# Shaping a nanobody against a BLUF domain protein

The target is a BLUF domain-containing protein from Aureimonas glaciei, possibly a single domain of it: MPIRIVYASQVCPYVGRQEMHAIVSLADESNRRDGITGVVAFDEFQVIQVLEGPRDVVEALYDRILKDDRDEGILTLQKHEIETARFPDWTMIERPIADVLMLINDLI

The starting nanobody is: EVQLVESGGGLVQAGGSLRLSCVASGILLDDNVMAWYRQPPGNERDWVATILDDRTKAADSVKGRFTVSRDNAKNTLYLQMNSLEPEDTATYYCWDRSRKIWGQGTLVTVSS

Backbone model:
Amino acid sequence: MPIRIVYASQVCPYVGRQEMHAIVSLADESNRRDGITGVVAFDEFQVIQVLEGPRDVVEALYDRILKDDRDEGILTLQKHEIETARFPDWTMIERPIADVLMLINDLI
Amino acid sequence: EVQLVESGGGLVQAGGSLRLSCVASGILLDDNVMAWYRQPPGNERDWVATILDDRTKAADSVKGRFTVSRDNAKNTLYLQMNSLEPEDTATYYCWDRSRKIWGQGTLVTVSS
């Protein structure tokens, strides 16, 4: 059964915008292979991310995120089973925070 | 105690090559997200390259010239720098994103 996880966190103060874009790009390649879809938004200070896909791969990815970014104030906004993905045609593509907030407003 | 220790810096002529090493102790690098940064004299620290799992990305300014890799058996992250230019002169730092740990830095000076 597929799931969706929505979370927010702070941006690590040492990671610049260019490295964030690189990490998103690298993650997008891996996520497409694993059947994970969603969106990510970040600015200077915060990250908001939506992950959708098979339970086992999404949970494994989120466990790594929780480990890697444990000092960034991660707040899980949603975690539950879904019947269909909200973002089925999207990979882990960077979007402006305002756009992502509009896209997920009815989810959280 | 967890540490990252860089080495391999030095003075090199333009067009030359260097290989930097970052040896971790107290942790395993495994699949941690690791990166190289550099700080040119009198400037801010700039991102150079990142490795996630077995995939890498590099900044546009060094793309095609610098390659990041890791050897988990030696618990070491590498930066291979080819076709070095004077603008590459900087202190190079290893960064473990998962642990929020910087290395001490290794100075690279590229002379014309």

The site is mostly helical. The target's Ala22, Ile23, Leu26 and Ala27 form a hydrophobic patch, with Gln18, Glu19, Ser25, Glu29 and Arg33 supplying polar groups around it. A loop adds Cys12 through Val15, and a largely acidic stretch contributes Arg64, Asp68, Asp69, Asp71 and Glu72. Residues are numbered sequentially along each chain, with no antibody numbering scheme.

Nothing here is measured in a lab: structures are predicted, and each outcome is judged by a computed interface score. Every step applies its swaps to the best design so far, beginning with a nanobody that the model cannot place reliably.

## 1. A35H and L52M

With A35H in CDR1 and L52M in CDR2, computed binding goes up. The nanobody now settles into a defined position, with His35 against the target's Glu19 and Ile23, and Met52 across its Ile23, Leu26 and Ala27. Flexible, nonpolar methionine plausibly suits that patch, though either swap could be responsible. Both are kept.

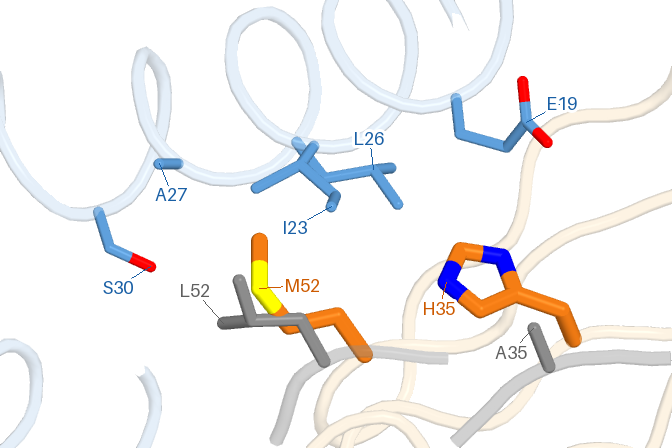
L52M and A35H beside target Glu19, Ile23, Leu26 and Ala27, with old side chains gray, new ones orange and target residues blue. The close-ups each come from a single predicted structure, whose polar contacts are dashed; only those that persist from model to model count as bonds in the text.

## 2. R97M

The CDR3 swap R97M ranks lower. The binder's Arg97 had rested on target Ile23 and formed a salt bridge with Asp69. Methionine cannot make that bridge, which may be why this version of the nanobody loses its defined pose. Arg97 stays.

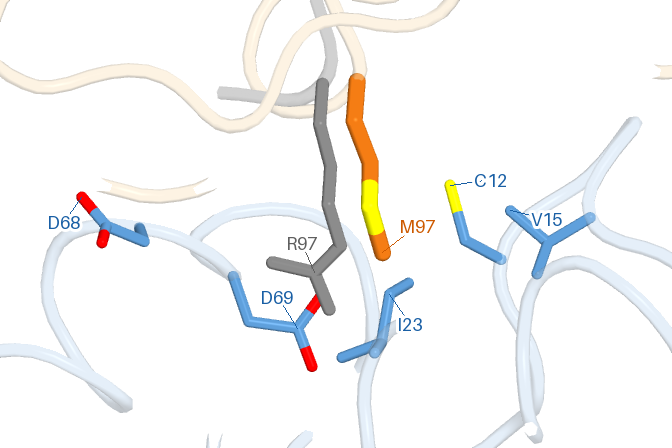
R97M near target Cys12, Val15, Ile23 and Asp69.

## 3. H35A, R55L, A58Y and S98N

Together, H35A, R55L, A58Y and S98N leave computed binding about level. Ala35 only grazes target Glu19, and Tyr58 finds no lasting contact. Leu55 gives up a salt bridge to target Glu29 but removes a positive charge near the target's Arg33, which now pairs with binder Asp54. Asn98 hydrogen-bonds to target Asp68. Gains and losses may cancel, and nothing is kept.

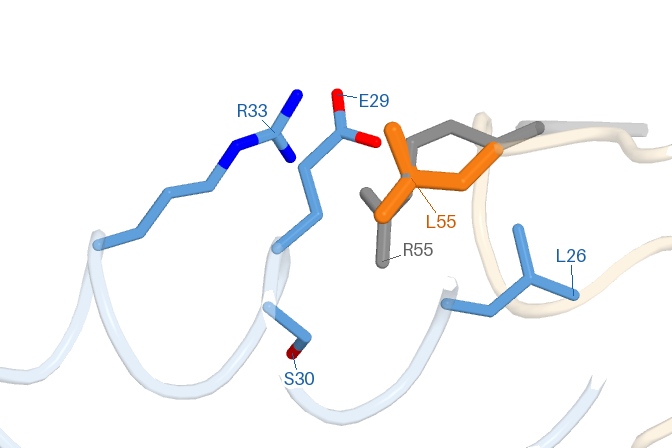
R55L beside target Leu26, Glu29, Ser30 and Arg33.

## 4. R97L and S98P

The pair R97L and S98P is far inferior by the score and is dropped. No reliable pose remains. Leucine cannot replace the salt bridge to target Asp69, and proline may distort CDR3 by restricting its backbone, but the two effects cannot be separated.

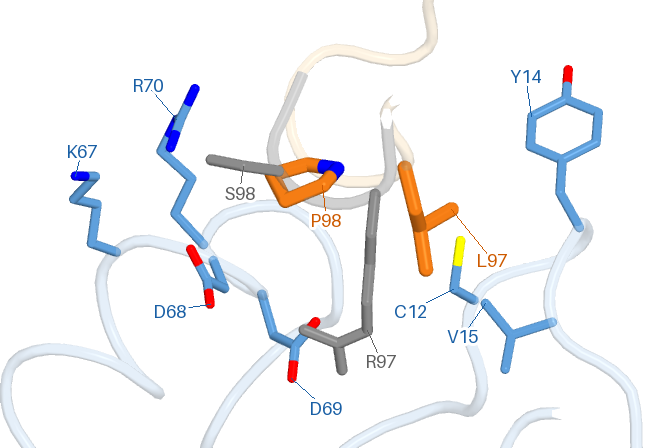
R97L and S98P laid onto the earlier pose, near target Cys12, Val15, Asp68 and Asp69.

## 5. R55L and S98N

On their own, R55L and S98N rank about the same as the best design so far. Leu55 again trades the bridge to target Glu29 for packing, binder Asp54 pairs with target Arg33, and Asn98 bonds to target Asp68. Comparison with step 3 suggests that H35A and A58Y together had little net effect. The design is unchanged.

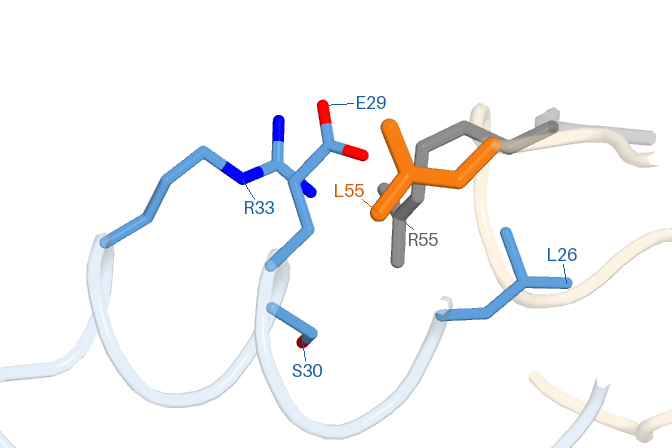
R55L among target Leu26, Glu29, Ser30 and Arg33.

## 6. R97A and K100F

Computed binding goes down sharply with R97A and K100F. Two CDR3 salt bridges disappear, Arg97 to target Asp69 and Lys100 to target Glu72, and the model can no longer place the nanobody. Removing both positive charges opposite an acidic surface is a likely cause. Neither swap is kept.

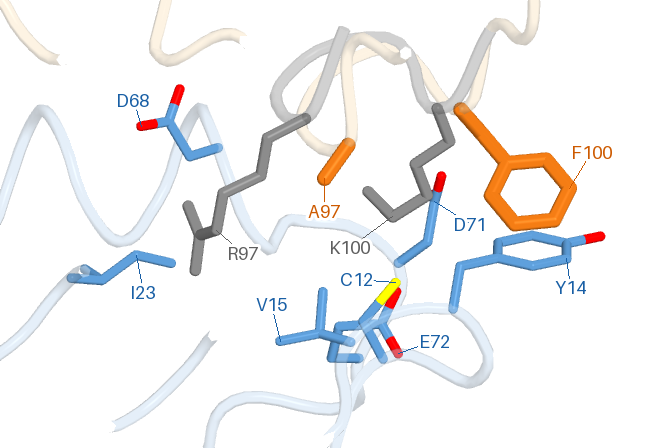
K100F and R97A laid onto the earlier pose, near target Cys12, Ile23, Asp68 and Glu72.

## 7. T56L and R97F

A variant carrying T56L and R97F ranks far lower and is set aside. Its placement is uncertain. Thr56 had only brushed target Leu26, so suspicion falls more on the rigid, uncharged ring replacing Arg97 near target Asp69, although this step does not isolate it.

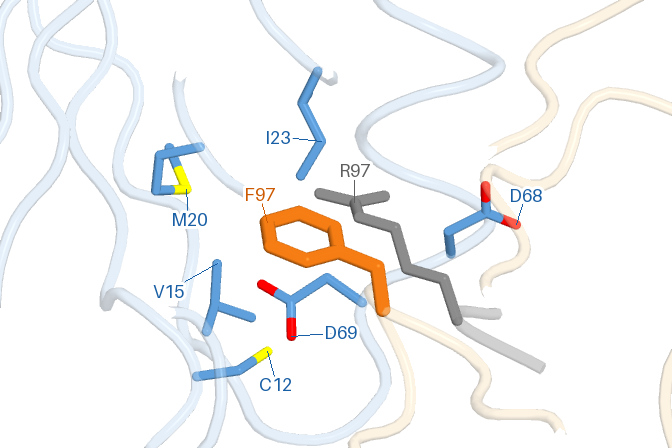
R97F near target Cys12, Val15, Met20, Ile23 and Asp69.

## 8. L28I, T50V, R97M and S98N

The combination of L28I, T50V, R97M and S98N is superior by the score. Met97 nestles against target Val15 and Ile23, while Asn98 hydrogen-bonds to target Asp68. Val50 lightly touches the hydrophobic patch, Ile28 makes no steady contact, and binder Lys57 gains a hydrogen bond to target Ser25.

R97M alone ranked lower, so context matters. Perhaps Asn98 holds the loop against the acidic stretch, freeing position 97 for a nonpolar role. All four swaps carry forward.

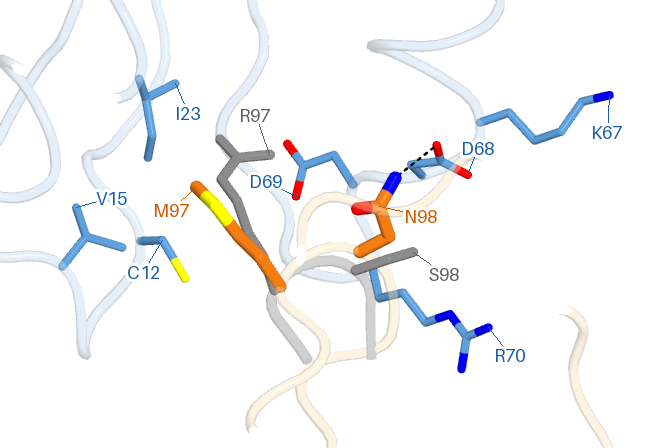
R97M and S98N with target Val15, Ile23, Asp68 and Asp69.

## 9. M52P, R55K, W95R and R99K

After M52P, R55K, W95R and R99K, computed binding drops steeply, and no dependable pose emerges. The lysines preserve charge, but the other swaps remove Met52 from target Leu26 and Ala27, and Trp95 from the target's loop. Lost hydrophobic packing is a reasonable guess at the cause. All four are discarded.

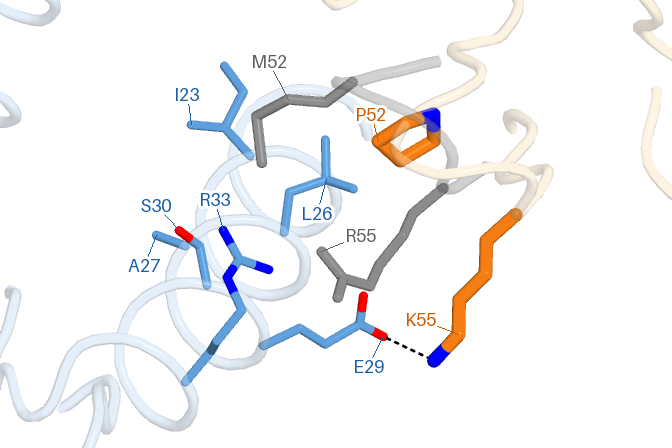
R55K and M52P near target Ile23, Leu26, Ala27 and Glu29.

## 10. W95N

W95N alone ranks far lower. The binder's tryptophan had covered target Cys12, Tyr14 and Val15, and without it the model finds no convincing placement. A small polar amide probably cannot stand in for that broad ring. Trp95 stays.

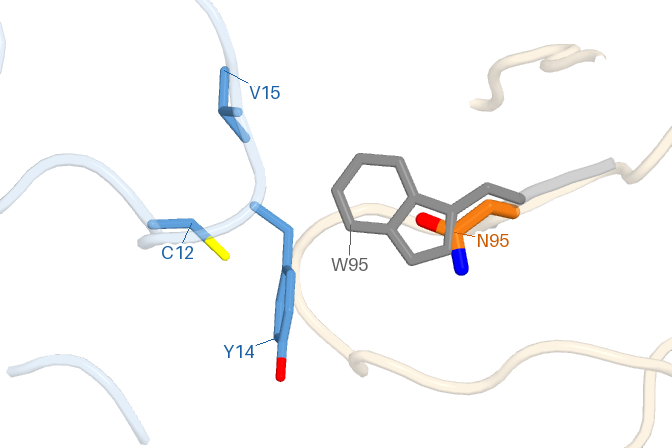
W95N beside target Cys12, Tyr14 and Val15.

## 11. H35Q and R55K

H35Q with R55K proves far inferior by the score and is dropped. His35 had leaned on target Glu19 and Ile23, and Arg55 had bridged to target Glu29; now the pose is undefined. The contacts do not explain so large a loss, since alanine and leucine were tolerated at these positions in step 3.

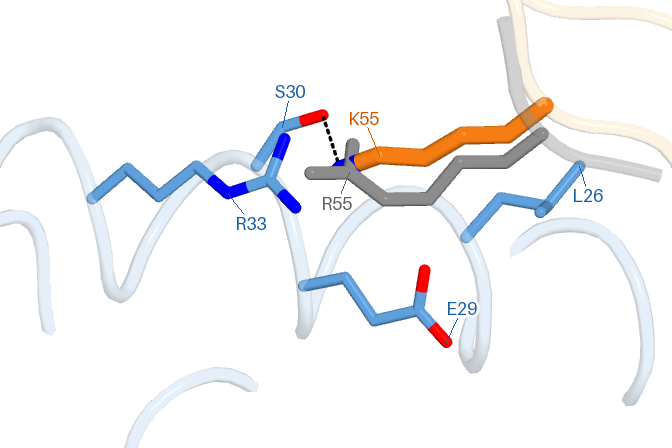
R55K near target Leu26, Glu29, Ser30 and Arg33.

## 12. D53P and T56W

The CDR2 swaps D53P and T56W send computed binding far down. Asp53 and Thr56 had merely skimmed target Ser30 and Leu26, respectively, yet the nanobody loses its settled position. Proline may bend the loop, or tryptophan may crowd the interface. Neither is retained.

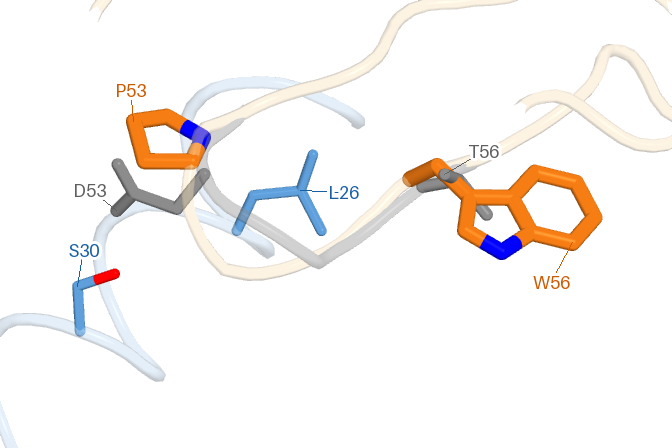
D53P and T56W laid onto the earlier pose, beside target Leu26 and Ser30.

## 13. V33R

With V33R in CDR1, the design ranks far higher. Valine had no steady contact, whereas the binder's new Arg33 forms a salt bridge with target Asp69, lies against Asp68 and hydrogen-bonds to its backbone. A long, positive side chain seems well matched here, restoring the partner that target Asp69 lost in step 8. Binder Asp53 also gains a bridge to target Arg64, while His35 slips off target Ile23. The swap is kept.

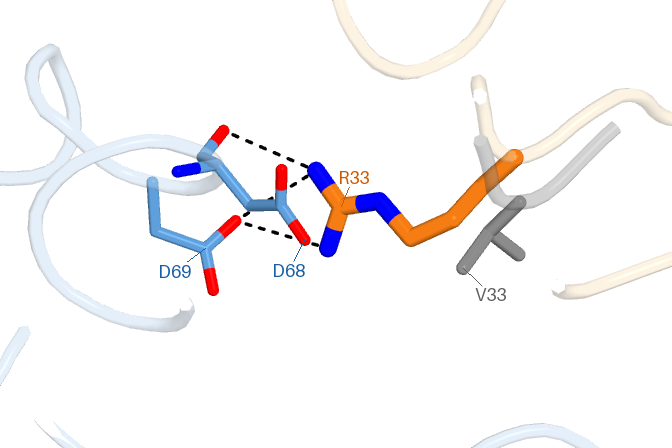
V33R with target Asp68 and Asp69.

## 14. M97L

M97L is far inferior by the score. Met97 had fitted among target Cys12, Val15 and Ile23, and leucine leaves the pose unresolved. Both are hydrophobic, so shape probably matters: branched leucine may not reach where slender methionine does. Met97 stays.

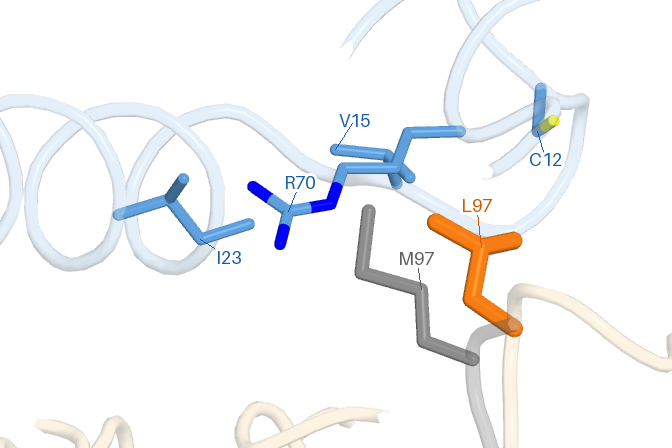
M97L near target Cys12, Val15 and Ile23.

## 15. D31V, R33Y, H35S and R55Y

Computed binding falls a long way with D31V, R33Y, H35S and R55Y. Tyr33 lies on target Ile23 and Leu26, abandoning Asp68 and Asp69, and the bridge from binder Asp53 to target Arg64 goes too. Val31 has no stable partner. Ser35 and Tyr55 hydrogen-bond to target Glu19 and Arg33, respectively, but the new contacts apparently cannot make up for the lost charge pairs. The set is rejected.

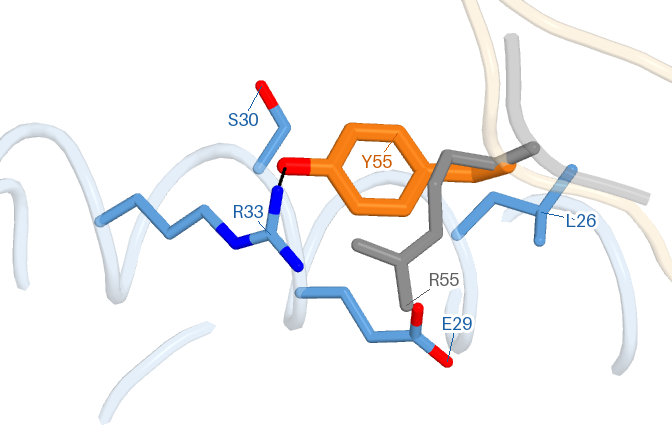
R55Y beside target Leu26, Glu29, Ser30 and Arg33.

## 16. R33H, R55E, T56L and M97Y

The design with R33H, R55E, T56L and M97Y ranks lower and is not kept. His33 touches target Ile23 instead of the aspartates, Glu55 puts a negative charge near target Glu29, and Leu56 remains peripheral. Tyr97 contacts target Cys12 and Val15 and hydrogen-bonds to Asp69, which may partly offset the poorer charge matching.

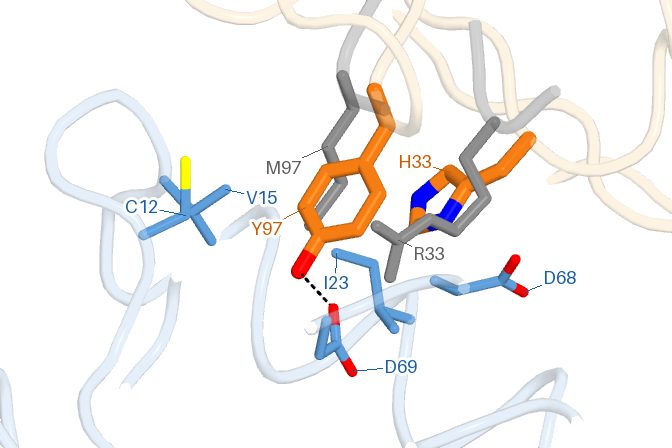
M97Y and R33H with target Cys12, Val15, Ile23, Asp68 and Asp69.

## 17. T56S and A59L

T56S plus A59L is far inferior by the score. Ser56 grazes target Leu26 as threonine did, and Leu59 gains packing against target Gln18. Elsewhere, however, binder Arg33 loses its hold on target Asp68, and Met52 leaves target Ile23. The added bulk may shift the nanobody away from more valuable contacts. Both swaps are dropped.

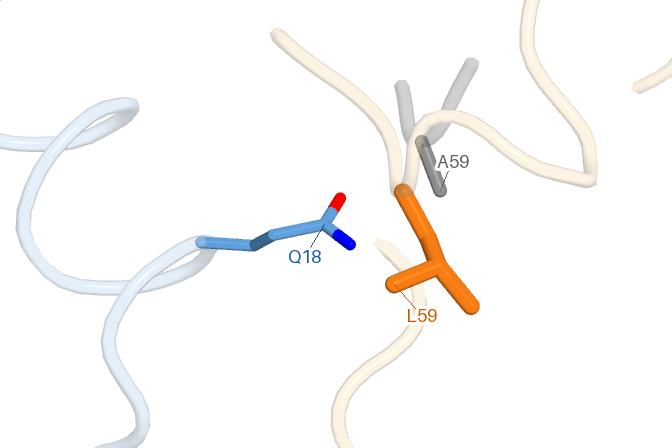
A59L beside target Gln18.

## What this target wants

The best design overall comes from step 13 and carries L28I, V33R, A35H, T50V, L52M, R97M and S98N. It ranks far above the start, with a confidently predicted interface.

Its sequence is: EVQLVESGGGLVQAGGSLRLSCVASGIILDDNRMHWYRQPPGNERDWVAVIMDDRTKAADSVKGRFTVSRDNAKNTLYLQMNSLEPEDTATYYCWDMNRKIWGQGTLVTVSS

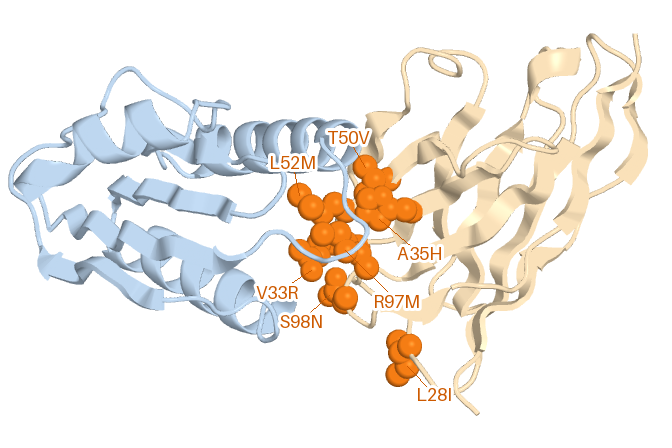
The final complex, with the target pale blue, the binder pale orange and side chains that differ from the start as orange spheres.

The predictions favor positive charge facing the target's acidic stretch. The clearest case is binder Arg33 at target Asp68 and Asp69, accompanied by Asn98 bonding to Asp68 and Lys100 pairing with Glu72.

They also favor well-shaped hydrophobic side chains: a broad Trp95 on target Tyr14 and Val15, and a flexible Met97 among Cys12, Val15 and Ile23. Single swaps support both. Binder Met52 on the helical patch and His35 at target Glu19 were tested only in combinations. The untested Tyr37, Trp47 and Lys57 of the binder line the same helix, and its Trp102 meets target Tyr14.

The predictions argue against a small polar residue at binder position 95, leucine at 97, and stripping positive charge from 33 or 100. Loop prolines, a negative charge facing target Glu29, and extra bulk at binder 56 or 59 appear only in lower-ranking combinations, so they deserve caution too.